# Nanobody variants against a nucleotidyltransferase domain protein

The target is a nucleotidyltransferase domain-containing protein from the TACK group.

Target sequence: MGLDAIPKNVKEKIERVVSVIKSGFCDSEVFLFGSFARGDWLEDSDLDFLVVSDKFEGVEYVKRIALVKSELLRRGVAGGVHIIPLTRREFEERRRGSVIIEDALEYAVKL

Starting nanobody: EVQLVESGGGLVQAGGSLRLSCVASGITGRLGIIAWYRQPPGNERDWVATIGRLKTFYADSVKGRFTVSRDNAKNTLYLQMNSLEPEDTATYYCWDLNRQIWGQGTLVTVSS

The predicted pose of the binder on its target:
Amino acid sequence: MGLDAIPKNVKEKIERVVSVIKSGFCDSEVFLFGSFARGDWLEDSDLDFLVVSDKFEGVEYVKRIALVKSELLRRGVAGGVHIIPLTRREFEERRRGSVIIEDALEYAVKL
Amino acid sequence: EVQLVESGGGLVQAGGSLRLSCVASGITGRLGIIAWYRQPPGNERDWVATIGRLKTFYADSVKGRFTVSRDNAKNTLYLQMNSLEPEDTATYYCWDLNRQIWGQGTLVTVSS
Repeated sequence: MGLDAIPKNVKEKIERVVSVIKSGFCDSEVFLFGSFARGDWLEDSDLDFLVVSDKFEGVEYVKRIALVKSELLRRGVAGGVHIIPLTRREFEERRRGSVIIEDALEYAVKL
Repeated sequence: EVQLVESGGGLVQAGGSLRLSCVASGITGRLGIIAWYRQPPGNERDWVATIGRLKTFYADSVKGRFTVSRDNAKNTLYLQMNSLEPEDTATYYCWDLNRQIWGQGTLVTVSS
């Protein structure tokens, strides 16, 4: 996977977060974005994850965040983690029509 | 299409120095995180060094001897290798973490 190119403590947290997300949302695609994907993070920077799953269909955006965060909280890995939860349809639509999502995806790392 | 091409490998005596280049082509944006790996003969590919937009990291075995740098105007990454040892003999690869692509490699042989 090439994550051994990232400091070990960061790599281990990324792997734990991804494992938890995929166990709760087994259809999910998870992307790392933001400063950790660019290599310009600060000591207090959050890990930024984009989570794409059809299980978010019919679920209000704020509730999607709560669902993912509750899984992370139960496993003790929620601290310093930011989540953008999209359906597959929303992901495909926004990657072409949202400057924010396009910028995030320029450096995104598929996990 | 993004491609990575390593160059600068060759034969060098122990204690010597060598500078490897990794040229990225087909880039319309900025390079994010690029890493150097090496594969010693008969062994697995090992991480050597990483350079992001601001951060750099090194494997313990090369700290103080190797330096990674980038020239964004040329979309080129460099690995400066000093105080080379026979154990540094390997094929050296660059890896674009963001795009998950490998270069083809450049062979470094360090003779005793």

All structures and changes in binding described here are predicted, not measured. Numbering is sequential along each chain, and residues belong to the nanobody unless marked as the target's.

CDR2 residues 53–55 form backbone hydrogen bonds with target Gly39, while Phe57 rests against target Pro7 and Trp41. In CDR1, Ile33 covers target Ala37–Gly39. In CDR3, Leu97 meets target Val109, and Asn98 bonds to the backbone of target Ala37 and Tyr107. Framework residues Tyr37, Trp47 and Thr50 hold the target's N-terminal segment. This design is the first reference, meaning the best so far.

## Variant 1

Alanine in place of Leu54, with arginine for Gln100, is predicted to be strongly deleterious. No reliable complex emerges. Alanine may give up leucine's packing against target Asp40, and arginine may not reproduce glutamine's bond to the backbone of target Lys110.

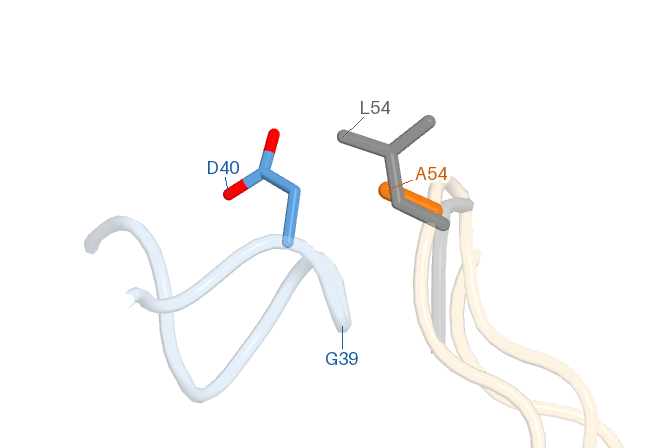
Alanine (orange) in place of Leu54 (gray), with target Gly39 and Asp40 (blue). Only one of the repeated predictions is pictured each time, with dashes for its possible hydrogen bonds; the text follows the consensus of the predictions, so the two can differ.

## Variant 2

Serine in place of Gly52 and isoleucine for Leu97 are predicted to diminish binding sharply. The nanobody's placement becomes uncertain. Serine could crowd target Arg38 and Gly39, or isoleucine's branching could fit target Val109 poorly.

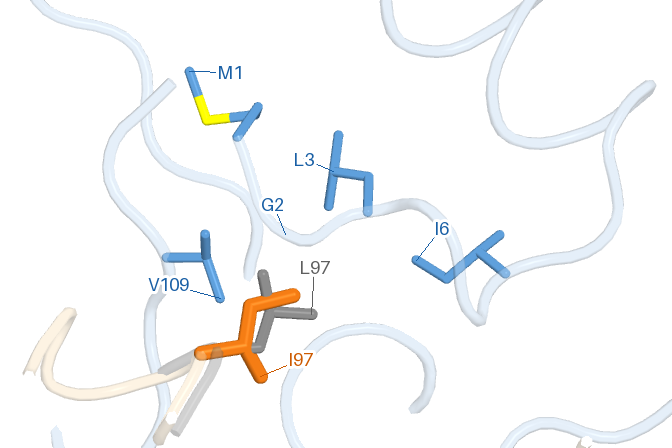
Isoleucine in place of Leu97, near target Leu3, Ile6 and Val109.

## Variant 3

With leucine in place of Gly52 and tyrosines for Leu54 and Phe57, the nanobody is predicted to bind more weakly. Leu52 reaches target Gly39 and Trp41, but position 54 loses its backbone bond to the former and position 57 its contact with the latter. Ile33 also leaves target Ala37 and Arg38, suggesting that the added bulk disturbs the fit.

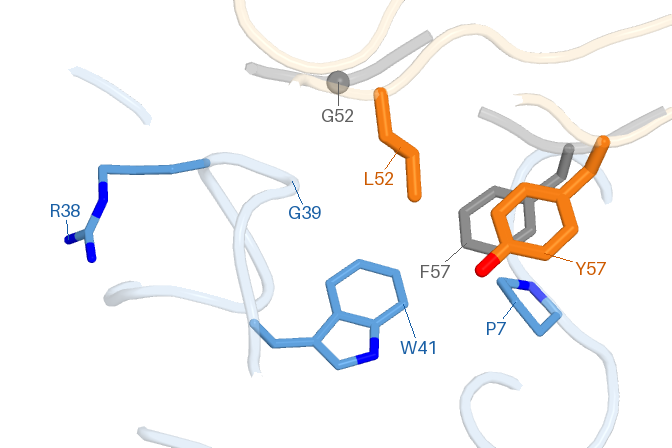
Tyrosine for Phe57 and leucine for Gly52, with target Pro7, Gly39 and Trp41.

## Variant 4

Glutamine in place of Gly32, with lysine for Arg53, is computed to be highly unfavorable. Lysine retains a positive charge where arginine lies close to target Arg38, but without a dependable structure the decline is unexplained.

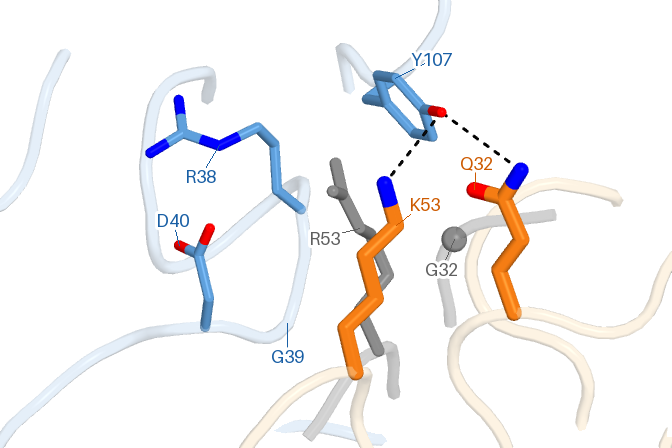
Lysine for Arg53 and glutamine for Gly32, beside target Arg38 and Tyr107.

## Variant 5

Tyrosines in place of Leu31, Ile33 and Leu97 are predicted to diminish binding greatly. No convincing arrangement is found. Three large rings with polar tips may be hard to accommodate around target Tyr107, Ala37–Gly39 and Val109.

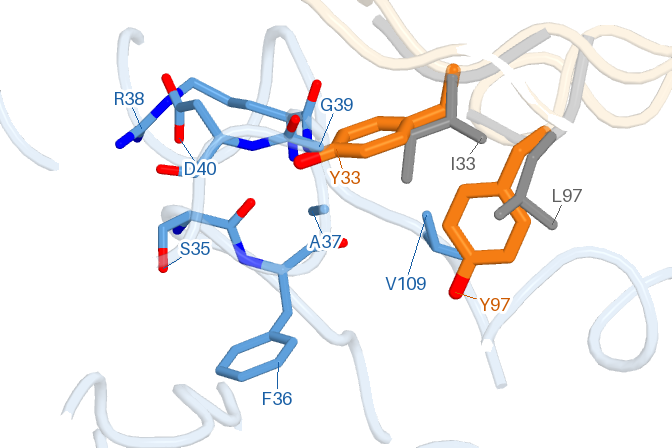
Tyrosines for Ile33 and Leu97, overlaid on the reference pose near target Ala37–Gly39 and Val109.

## Variant 6

Glutamine in place of Arg53 and leucine for Phe57 are predicted to boost binding, and this variant becomes the reference. Gln53 keeps the backbone bonds to target Arg38 and Gly39 and adds a hydrogen bond to target Tyr107. Being neutral, it probably relieves repulsion from target Arg38. Leu57 sits against target Ile6 and Pro7, a suitably nonpolar patch, while Tyr37 loses its bond to target Asp4. Neither replacement can be credited alone.

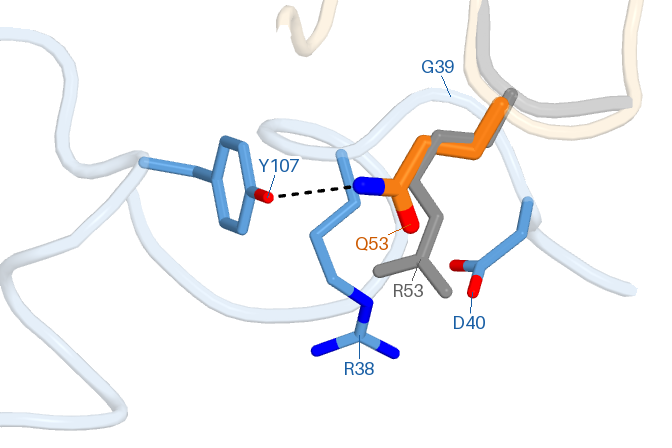
Glutamine in place of Arg53, with target Arg38, Gly39 and Tyr107.

## Variant 7

With isoleucine in place of Leu31 and phenylalanine for Gln100, the design is predicted to bind far worse. Its contacts cannot be assigned reliably, but a phenylalanine side chain cannot supply glutamine's hydrogen bond to the backbone of target Lys110, which may contribute.

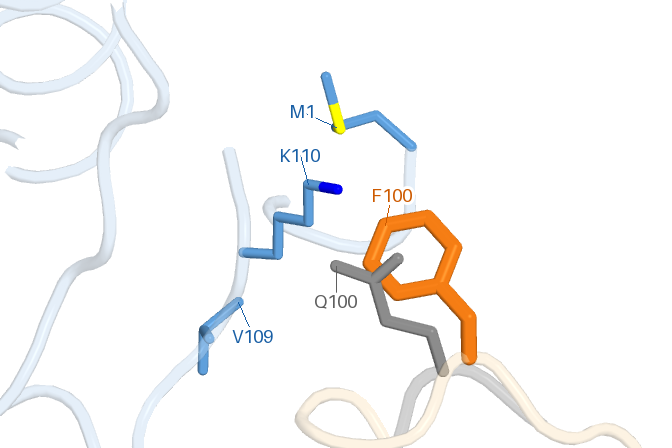
Phenylalanine for Gln100, overlaid on the reference pose near target Met1 and Lys110.

## Variant 8

Aspartate in place of Gly29, lysine for Arg30 and isoleucine for Leu57 are predicted to be strongly deleterious. The contacts do not explain this: all three positions keep their partners, and Leu97 gains target Ile6. Repulsion between Asp29 and target Glu106 is possible, though they only graze each other.

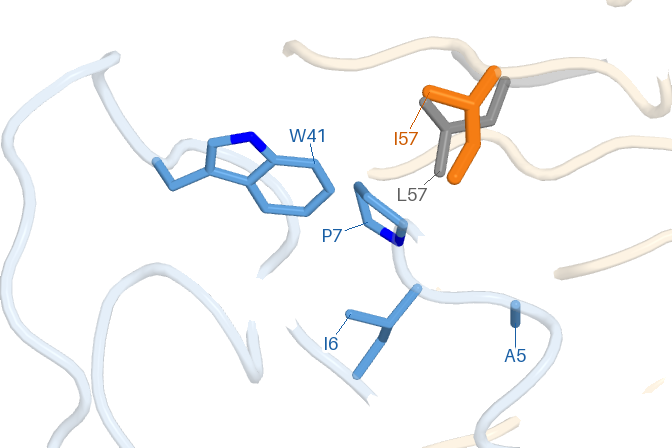
Isoleucine in place of Leu57, with target Ile6, Pro7 and Trp41.

## Variant 9

Leucine in place of Arg30, tryptophan for Leu54 and glutamate for Leu57 are computed to be very unfavorable. The binding mode is unresolved. One plausible cost is putting a charge against nonpolar target Ile6 and Pro7.

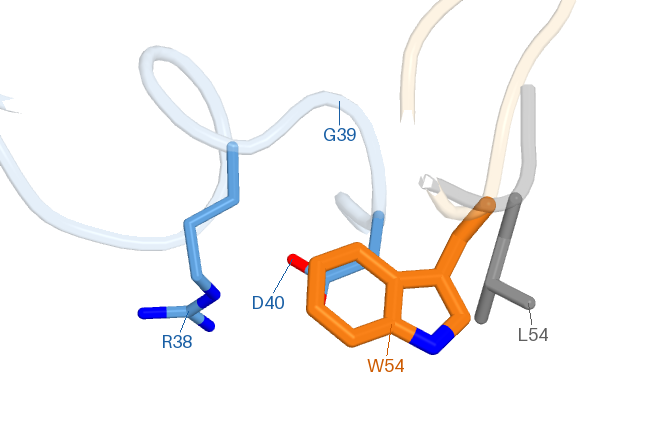
Tryptophan for Leu54, overlaid on the reference pose beside target Arg38–Asp40.

## Variant 10

Phenylalanine in place of Leu97, with glutamate for Asn98, is predicted to diminish binding severely. No trustworthy complex results. Asparagine can donate hydrogen bonds and charged glutamate cannot, so the links to the backbone of target Ala37 and Tyr107 may be lost.

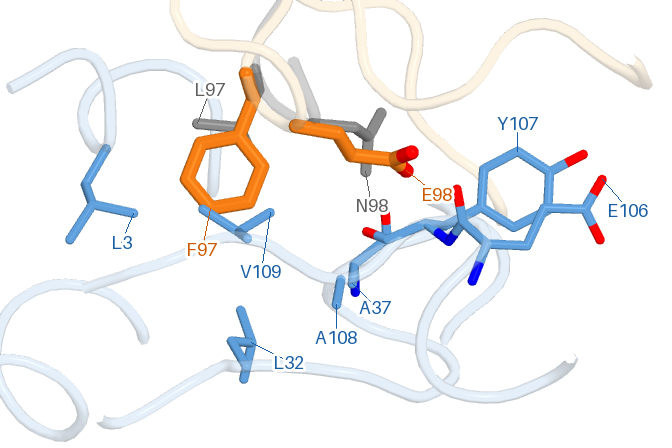
Phenylalanine for Leu97 and glutamate for Asn98, overlaid on the reference pose near target Ala37, Tyr107 and Val109.

## Variant 11

With isoleucine in place of Arg30 and valine for Leu97, the nanobody is predicted to bind much more weakly. Its orientation is uncertain, but the shorter valine may fail to reach target Val109.

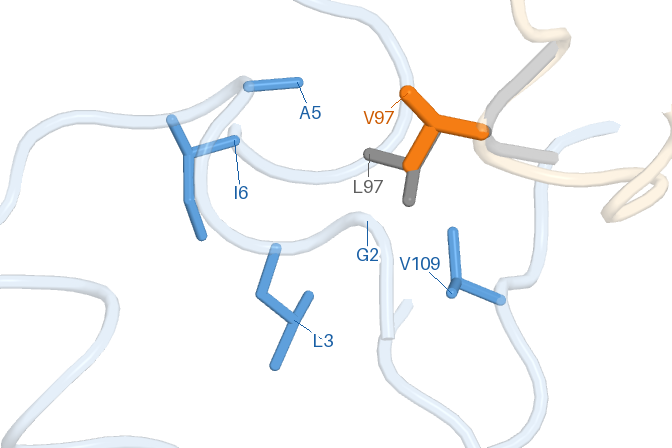
Valine for Leu97, overlaid on the reference pose near target Ile6 and Val109.

## Variant 12

Tyrosine in place of Gly32, methionine for Ile33 and phenylalanine for Leu97 are predicted to be beneficial, and all three join the reference. Where glycine offers little contact, Tyr32 lies against target Arg38, Glu106 and Tyr107 and hydrogen-bonds to that glutamate. Met33 still covers target Ala37–Gly39. Phe97 extends beyond target Val109 to target Gly2, Leu3 and Leu32, a largely hydrophobic patch.

Together, these gains appear to outweigh the loss of hydrogen bonds from Arg30 and Gln53 to target Tyr107, and from Gln100 to target Lys110. Phe97 also occurs in variant 10, so the accompanying replacements seem to matter.

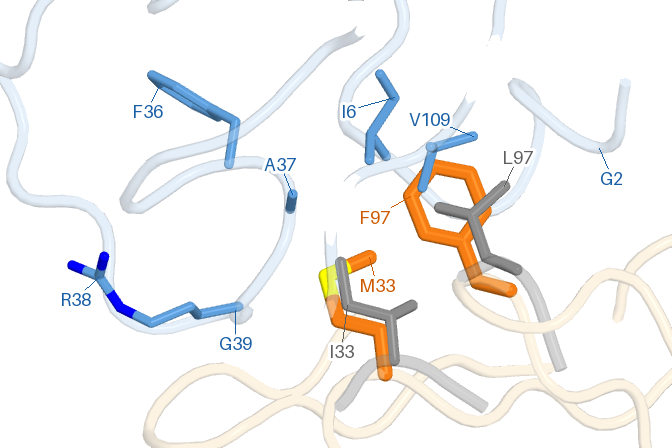
Methionine for Ile33 and phenylalanine for Leu97, with target Gly2, Ala37–Gly39 and Val109.

## Variant 13

Lysine in place of Gln53, arginine for Lys55 and phenylalanine for Leu57 are computed to be unfavorable. Arg55 preserves the contacts with target Gly39 and Trp41, and Phe57 adds target Ala5. Lys53 gains target Asp40 but returns a positive charge beside target Arg38, a likely cost consistent with variant 6.

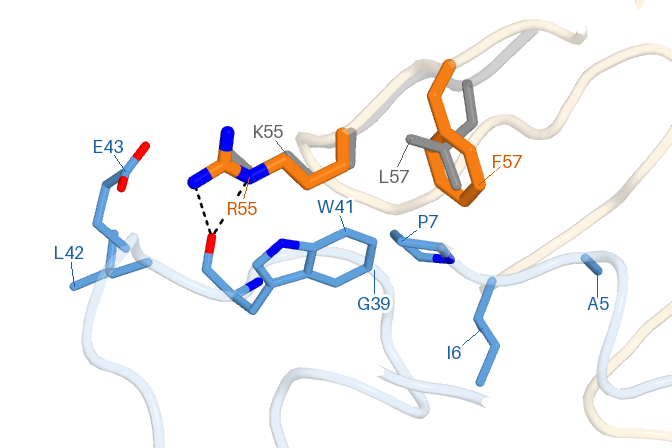
Arginine for Lys55 and phenylalanine for Leu57, with target Ala5–Pro7 and Trp41.

## Variant 14

With asparagine in place of Arg30, glutamate for Gly52 and tyrosine for Phe97, the design is predicted to bind far worse. It finds no well-defined position on the target. Glutamate may crowd the CDR2 backbone contacts, and tyrosine may bury a hydroxyl among target Leu3, Leu32 and Val109.

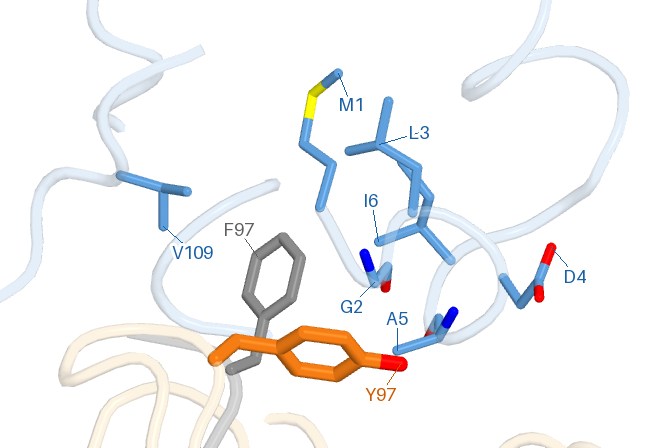
Tyrosine for Phe97, overlaid on the reference pose near target Gly2, Leu3 and Val109.

## Variant 15

Isoleucine in place of Met33, asparagine for Gln53 and leucine for Phe97 are predicted to be highly deleterious. The interface is too uncertain to read. Leucine probably surrenders the ring's wider packing, and asparagine shortens the side chain beside target Arg38. Retaining Tyr32 is not enough here.

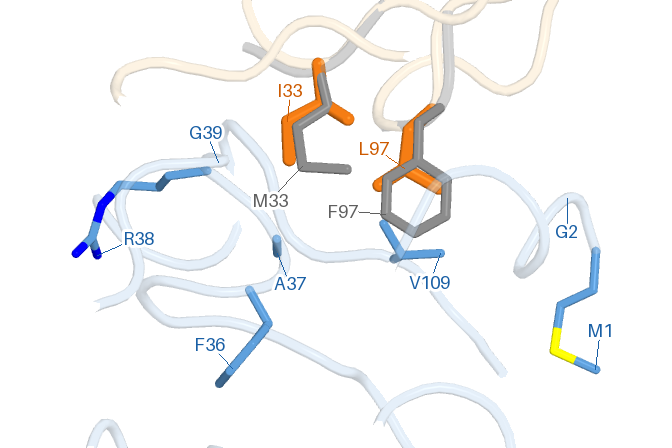
Leucine for Phe97 and isoleucine for Met33, overlaid on the reference pose near target Ala37–Gly39 and Val109.

## Variant 16

Leucine in place of Gly52, threonine for Leu54 and serine for Asn98 are predicted to diminish binding greatly. No credible geometry emerges. Serine may be too short to bridge target Ala37 and Tyr107, and Leu52 may disturb CDR2.

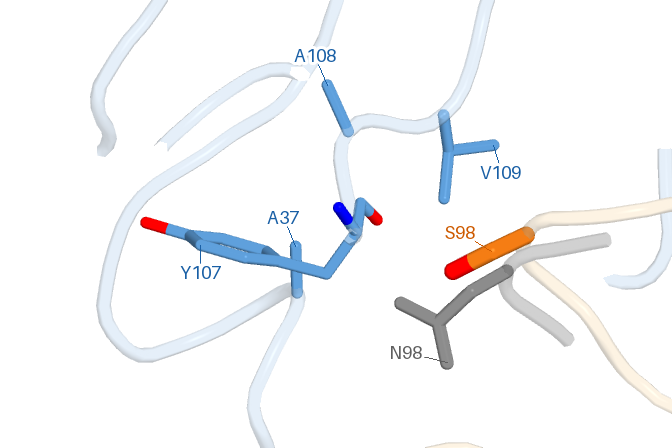
Serine in place of Asn98, with target Ala37 and Tyr107.

## The final design and the target's preferences

The best design is variant 12: EVQLVESGGGLVQAGGSLRLSCVASGITGRLYMIAWYRQPPGNERDWVATIGQLKTLYADSVKGRFTVSRDNAKNTLYLQMNSLEPEDTATYYCWDFNRQIWGQGTLVTVSS

It carries Tyr32, Met33, Gln53, Leu57 and Phe97, has a confidently modelled interface, and is predicted to bind much more tightly than the start.

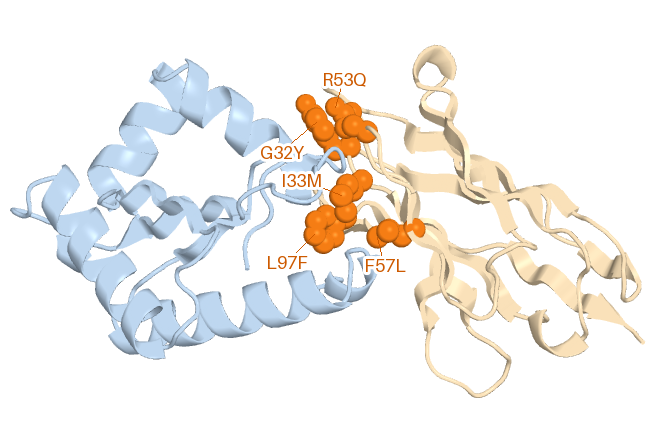
The final complex, with the target pale blue, the nanobody pale orange and changed side chains as orange spheres.

The predictions favor a CDR2 backbone bonded to target Arg38 and Gly39, with neutral glutamine at 53 and leucine at 57 against target Ile6, Pro7 and Trp41. They also favor a hydrogen-bonding aromatic at 32, flexible methionine at 33, a nonpolar ring at 97 and asparagine's amide at 98, with Trp47 and Thr50 holding the target's N-terminal segment.

Because every variant combines replacements, these preferences are inferences. On that basis, the predictions argue against positive charge at 53, anything larger than glycine at 52, a hydroxyl on the ring at 97, and replacing Arg30, Leu54, Asn98 or Gln100.